# Designing a minibinder against a Flavobacterium RES domain protein

The site on this RES domain-containing protein from Flavobacterium poses a mixed chemical problem. Lysines and arginines stand beside exposed hydrophobic side chains, and an adjoining loop presents both an isoleucine and an aspartate. A binder has to cover the nonpolar surface while accommodating the charges and backbone groups around it. All structures and binding effects described here are computed by a structure prediction model, and none is measured.

Target sequence: MITVYNIRLEKYAGTLEASGRANRWNRQDEFVLYGASHISLAALELLAGTSLKPLAGKYVVLEIAIDVTDFARVDPRKLPENWRHVDAYADLQKLGSRWYQSKIDLVLQVPSAVVPYEYNYLVDTKHPDFAMRCRILRQLPFDFDNRFVAKNENK

Starting binder, 80 residues: SEEEEIARLLHEIDELEDKALKIANELLEKGKTEGVPALMRIVFEFQLDVVKGGLTPEELREIIEILRKVVEELEEKQKQ

Predicted starting complex, target first:
């Protein structure tokens, strides 16, 4: 069993739905949930994903249990030197897409481009085992420190 | 040119990996799961090697030979 963290707006906290929006490791219309190894990583991933634009609203941390004994892994030593750069997206998306379409492993462990010594866990929400093996353990209220938000607000 | 040869070999690898994925999905839909995860892990590991880059034409041909055997094993499972 592994525990991962996802931070989202409170109005989306009741389910483990994935948007299907393309990201570093998945193509458009692939329904992949990204779970960080730590709450602090989840917060940094959210900030990076907003392009530093502040988002209004109340957030929650989803603490997610995934009942697996093993998962597919991307060894960061096997990635090209530029893997953290946008130029690598096509290659990384192909790799992730093939994991997603195979329906073999529920989880793919990938290095974080934000904190490359830590990991994100990609969860295939369309995998046959998803509903049985994945559940929300807790929803924790989360507010970004005002220094992250107030700098970009024009009022 | 060597660049043109590398591009053709990479395209063939893509086709073989796509074919392996298609056959594996068909087998899984029919409940014929024995040995399929192990074969697809081989495909995934070669995909990592290709993404890293810097492979010679000889190394790419070696990958193609192994991927062809993976596809043949998957096709054989379909006949059972």
């Amino acid at each position: 069993m592994i525990t991962v963290y996802n931070i989202r707006l409170e109005k989306y906290a009741g389910t483990l739905e994935a948007s299907g929006r393309a990201n570093r490791w998945n193509r458009q219309d692939e329904f992949v949930l990204y779970g960080a190894s730590h709450i602090s990583l989840a917060a940094l991933e959210l900030l990076a994903g907003t392009s530093l634009k502040p988002l209004a609203g109340k957030y929650v941390v989803l603490e997610i249990a995934i009942d697996v004994t093993d998962f597919a892994r991307v060894d960061p030593r096997k990635l090209p030197e530029n893997w953290r750069h946008v130029d690598a997206y096509a290659d990384l998306q192909k790799l992730g897409s093939r994991w997603y379409q195979s329906k073999i492993d529920l989880v793919l462990q990938v290095p974080s481009a934000v904190v490359p010594y830590e990991y994100n866990y990609l969860v295939d929400t369309k995998h046959p085992d998803f509903a049985m093996r994945c559940r929300i353990l807790r929803q924790l209220p989360f507010d970004f420190d005002n220094r992250f938000v107030a700098k970009n607000e024009n009022k | 040119s060597e660049e043109e040869e590398i591009a053709r070999l990479l395209h063939e690898i893509d086709e073989l990996e796509d074919k392996a994925l298609k056959i594996a999905n068909e087998l899984l839909e029919k409940g014929k799961t024995e040995g399929v995860p192990a074969l697809m892990r081989i495909v995934f590991e070669f995909q990592l090697d290709v993404v890293k880059g810097g492979l010679t034409p000889e190394e790419l041909r070696e990958i193609i030979e192994i991927l062809r055997k993976v596809v043949e094993e998957l096709e054989e499972k379909q006949k059972q």

The binder approaches with two helices. On helix 1, D14, E17 and D18 gather around the target's R98, while L21 and N25 meet the target's Q101 and S102. Helix 2 lays F44 and L48 against the hydrophobic surface around the target's L95, points E45 and D49 at the target's K78, and pairs R41 with the target's D105. Throughout, residues numbered 70 or higher belong to the target, and those with lower numbers to the binder.

Each round edits the running best, initially the starting binder, and is judged against it.

## The target's K94 and R98 and their surroundings

Round 1 makes Q47M, which is predicted to impair binding. The binder's Q47, on helix 2, hydrogen bonds to the backbone of the target's K94 and rests against L95 and R98. Methionine keeps the packing but has no comparable polar tip, and the link to K94 disappears. That loss may be the cost, and new contacts from F44 to V74 and from K52 to the R77 backbone do not make up for it.

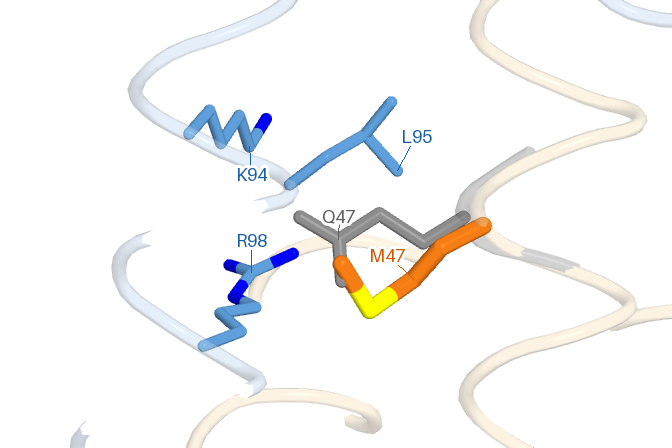
Q47M beside the target's K94, L95 and R98, with the old side chain in gray, the new one in orange and target residues in blue. The close-ups each come from a single predicted structure, whose polar contacts are dashed; some don't hold up in repeat predictions, and the text doesn't count them.

In round 2, D18E+R41N is strongly disfavored by the calculation. Beforehand, D18 forms a salt bridge with the target's R98, and R41 with its D105. The edits lengthen the acid and replace the arginine with a short, neutral amide. The model cannot place this variant reliably, so there are no new contacts to read, and the blame cannot be divided between the edits.

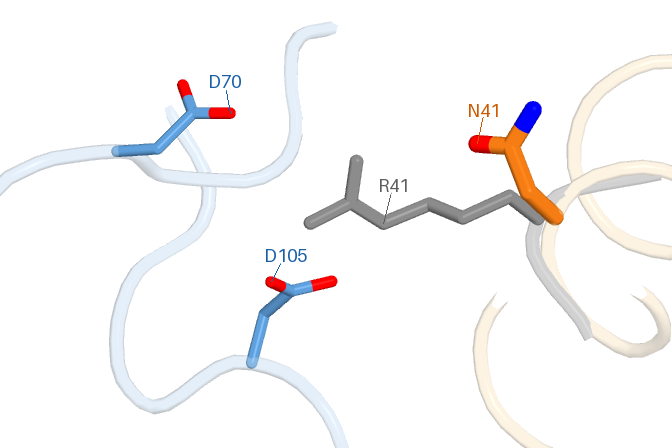
R41N near the target's D70 and D105, with the variant laid onto the earlier design's pose.

With D14E in round 3, predicted binding is reduced. The aspartate on helix 1 forms salt bridges with the target's K94 and R98, along with a backbone hydrogen bond involving R98. Glutamate retains only the K94 bridge, and both F44 and Q47 lose their packing on L95. Since the charge is unchanged, the extra methylene probably puts the carboxylate in a less suitable place.

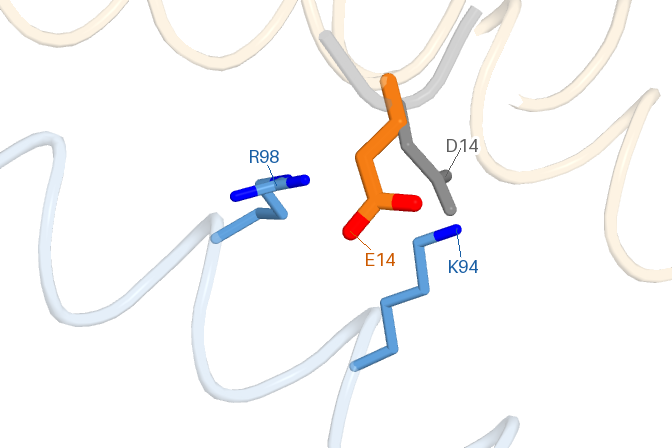
D14E with the target's K94 and R98.

Round 4 tries L21K, an edit expected to hurt. Leucine lies against the target's Q101 and S102, whereas lysine reaches only S102. Along helix 1, the D14 bridge to K94, the packing of E17 on R98 and the hydrogen bond from N25 to Q101 all go, although R41 and F44 pick up contacts with D70 and V74. A flexible cation near a basic patch plausibly seats this helix less well than a branched hydrophobe does.

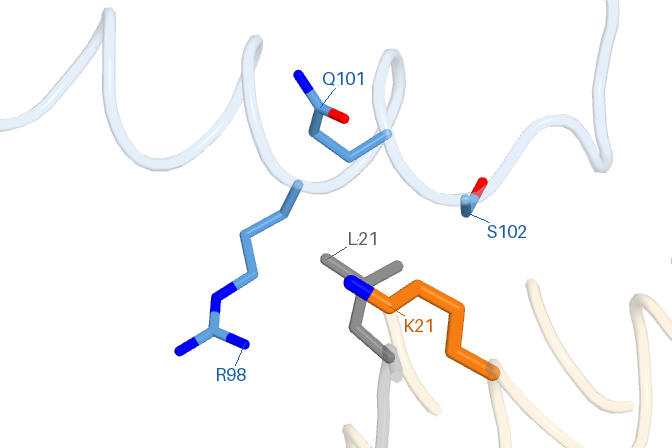
L21K with the target's R98, Q101 and S102.

Round 5 brings Q47E+K52Q, and predicted binding is essentially unchanged. E47 trades the hydrogen bond to the K94 backbone for a salt bridge and packing with that lysine, while staying against L95 and R98. Q52 leans on the target's K78 as K52 did. Elsewhere, F44 gains W99 and L48 loses V74. The edits may each be neutral or may offset one another, and neither is carried forward.

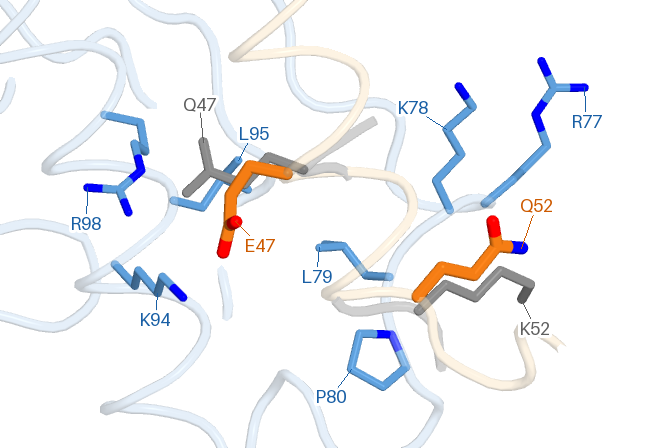
Q47E+K52Q with the target's R77, K78, L79, P80, K94, L95 and R98.

E17D+R41L, in round 6, is predicted to impair binding severely. The original E17 both packs and pairs with the target's R98, and aspartate has less reach. Leucine at 41 cannot form the salt bridge to D105. No dependable pose emerges. Rounds 2 and 6 both remove R41, which suggests that its charge matters, but each also alters an acid facing R98, so the cause stays open.

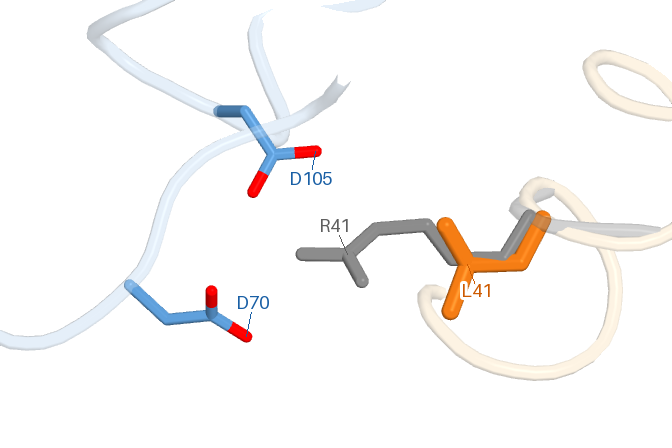
R41L near the target's D70 and D105, with the variant laid onto the earlier design's pose.

Round 7 tests Q47H, which is far inferior by the score. Glutamine's link to K94 and packing on L95 and R98 give way to a complex too uncertain to interpret. A short, rigid ring may be unable to follow the path that a flexible chain takes among these residues.

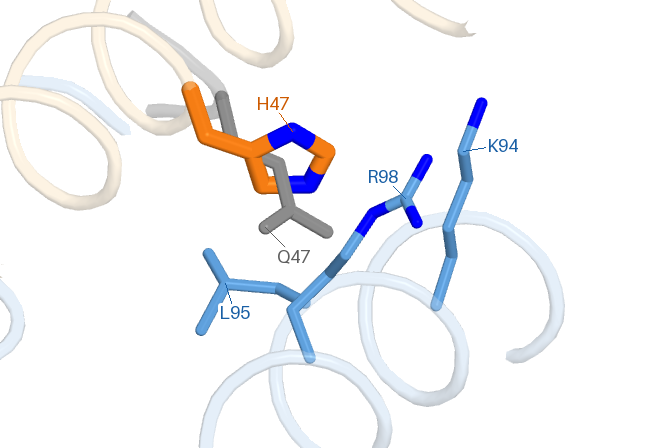
Q47H with the target's K94, L95 and R98.

The calculation disfavors round 8's D14Q. Where aspartate forms salt bridges with the target's K94 and R98, the neutral amide only grazes them. E17 also stops packing on R98, and F44 on L95. Together with D14E, this suggests that the position needs both a negative charge and a short side chain.

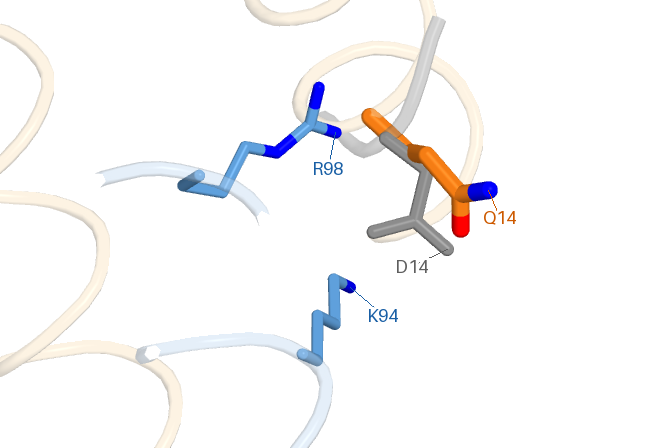
D14Q with the target's K94 and R98.

## The edge around the target's I104

In round 9, V36E is expected to hurt badly. The valine, on helix 2, makes only glancing contact with the target's I104, and the variant has no well-defined pose. So small a contact does not explain so large an effect. A carboxylate might be unwelcome beside I104, or it might disturb the binder's own fold.

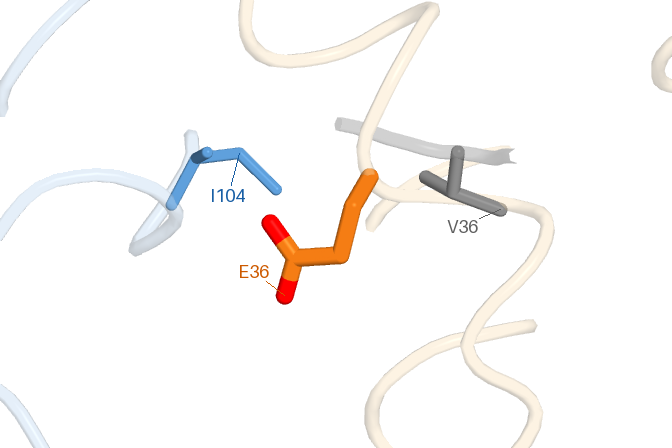
V36E near the target's I104, with the variant laid onto the earlier design's pose.

Round 10 makes L28Q, which is predicted to improve binding. Leucine on helix 1 packs against the target's I104, while glutamine instead hydrogen bonds to the backbone of S102. An exposed backbone group offers a partner that an amide can use and a hydrocarbon cannot, which likely accounts for the gain. The L28Q design becomes the running best.

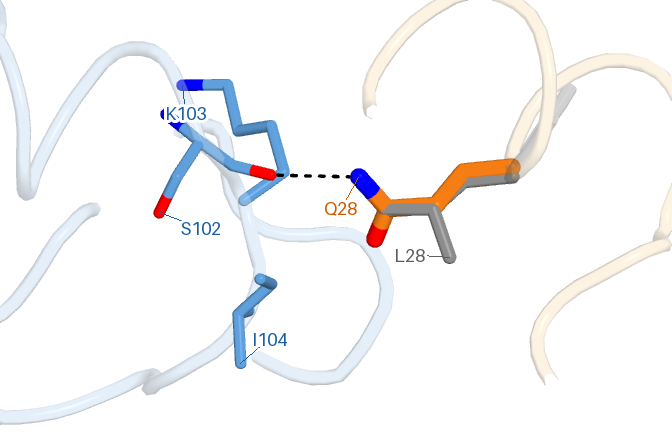
L28Q with the target's S102, K103 and I104.

## Binder position 47, facing K94, L95 and R98

Round 11 repeats Q47M on this new background, and predicted binding is again reduced. Methionine lies on the target's L95 and R98 but gives up the bond to K94. The hydrogen bond from Q28 to S102 is lost too, while R41 gains a bridge to D70 and V51 packs on L95. Seeing the same outcome in both backgrounds supports the idea that this position needs to engage K94.

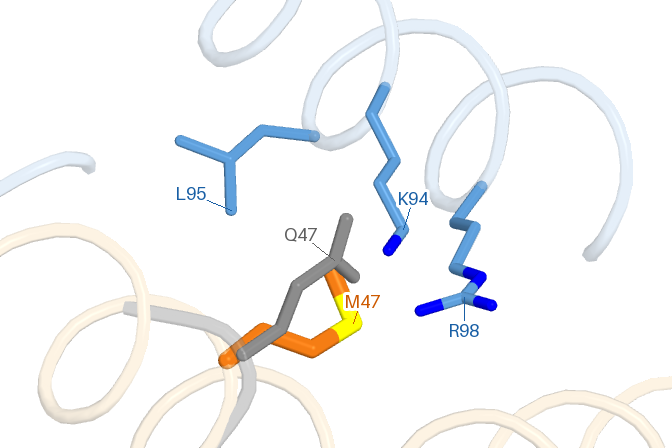
Q47M in the L28Q background, with the target's K94, L95 and R98.

Q47N, in round 12, is markedly inferior by the score. Asparagine keeps the amide but is one methylene shorter, and it touches only the target's L95, leaving K94 and R98. A new bridge from R41 to D70 does not rescue it. Reach therefore seems to matter more here than the amide itself.

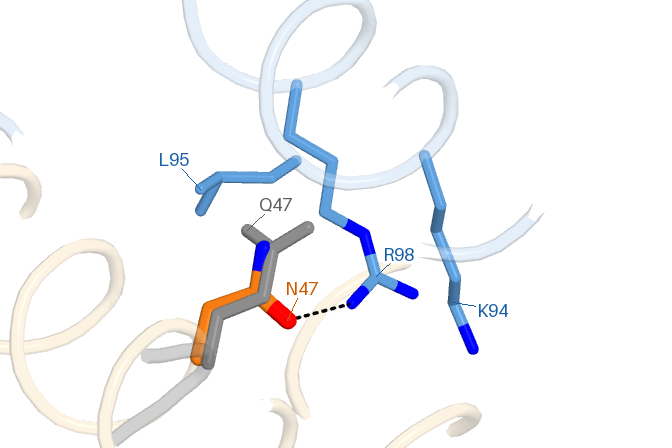
Q47N with the target's K94, L95 and R98.

Round 13 introduces Q47R, and the calculation favors it. Arginine gives up the backbone hydrogen bond and packs on the target's K94 and L95, bringing its positive charge close to K94 and R98. Elsewhere, L21 gains packing on R98 and F44 on W99, while D14 loses its bonds to R98 and D49 its bridge to K78.

Charge alone would argue against this edit, and the contacts do not fully explain it. The long chain may cover enough surface to outweigh the repulsion, which the binder's nearby acids could also soften. Across the variants at 47, those that hold or improve the prediction all maintain contact with K94. The running best is now L28Q+Q47R.

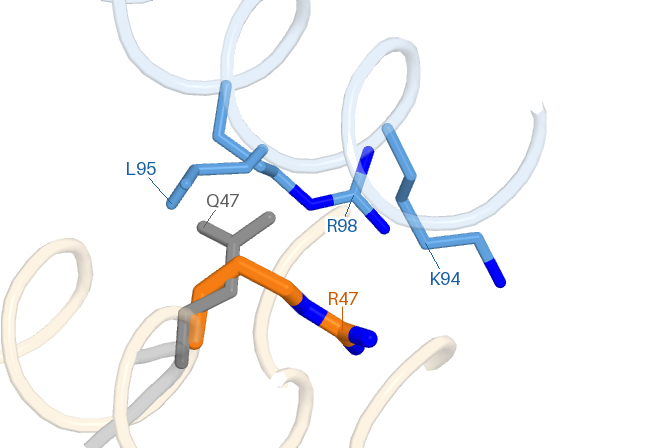
Q47R with the target's K94, L95 and R98.

## The interface margins and the K94 contact

Round 14's A38E leaves predicted binding about the same. Neither alanine nor glutamate at this helix 2 position makes a lasting contact with the target, so the added charge presumably faces solvent. The edit is not kept.

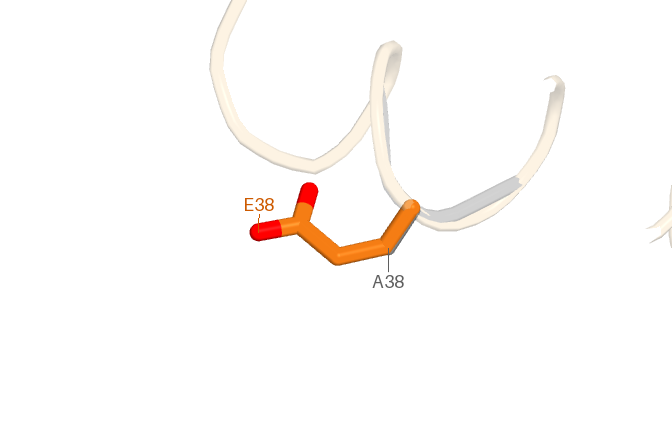
A38E, with no target residue close enough to be drawn.

In round 15, D14V is predicted to impair binding greatly. In the running best, D14 still forms a salt bridge with the target's K94. Valine removes that charge, and the model finds no convincing placement for the variant. The short acid appears important even without its bonds to R98, although valine's low helix propensity could also contribute.

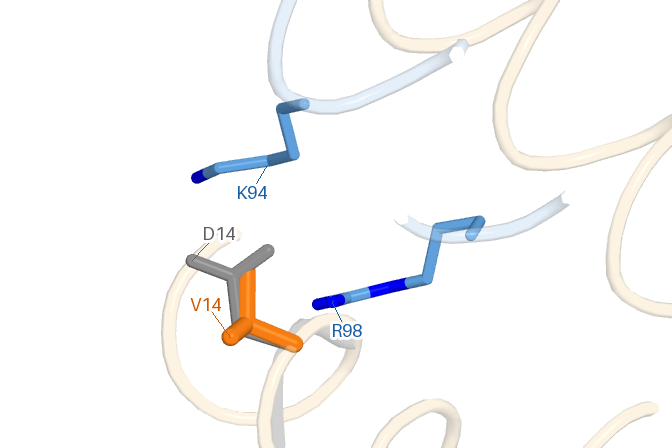
D14V near the target's K94 and R98, with the variant laid onto the earlier design's pose.

Round 16 combines P37A+F46S, and predicted binding is improved. A37 sits against the target's I104 as proline did, and position 46 has no steady target contact as either phenylalanine or serine. M40 gains packing on S102, and the bridge from D49 to K78 returns. A subtle adjustment of helix 2 could be responsible, but neither edit is tested alone. Both are carried forward.

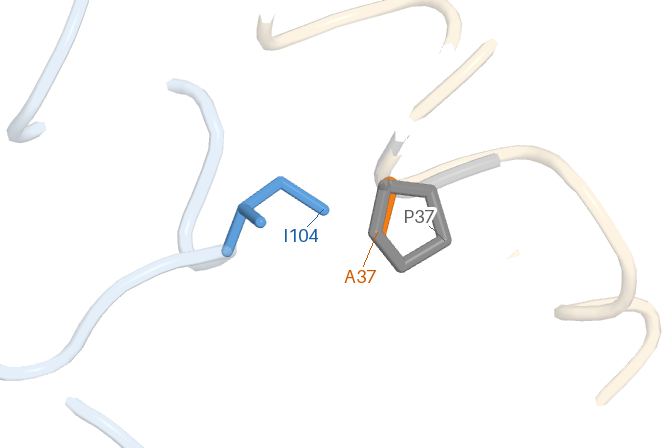
P37A with the target's I104.

## What this target wants from a binder

The best design overall carries L28Q+P37A+F46S+Q47R. It is far superior to the start by the score, and its interface is predicted with confidence.

Final sequence: SEEEEIARLLHEIDELEDKALKIANELQEKGKTEGVAALMRIVFESRLDVVKGGLTPEELREIIEILRKVVEELEEKQKQ

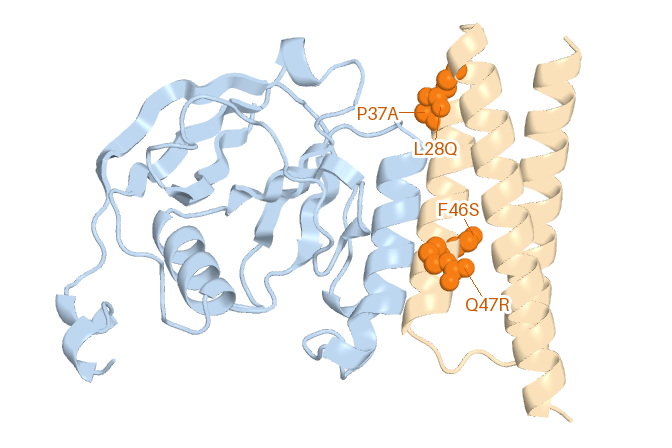
The whole final complex, with the target in pale blue, the binder in pale orange and side chains that differ from the start as orange spheres.

On helix 1, the predictions favor a short acid at 14 facing the target's K94, leucine over lysine at 21, and glutamine at 28 to meet the S102 backbone. E17 and D18 pair with R98 and are reasonable to retain, as is R41 opposite D105, though all three are changed only in double edits.

On helix 2, they favor a long side chain at 47 that engages both K94 and L95, with arginine the best of those tried. Alanine at 37 and serine at 46 are supported only as a pair. In the final model, M40, F44 and L48 cover the target's hydrophobic residues, E45 and D49 pair with K78, and N25 bonds to the Q101 backbone, but none of these positions is varied.

The predictions argue against a longer or uncharged residue at 14, glutamate at 36, and methionine, histidine or asparagine at 47. Around the target's basic patch, they favor choosing a side chain for its length and packing as well as its charge.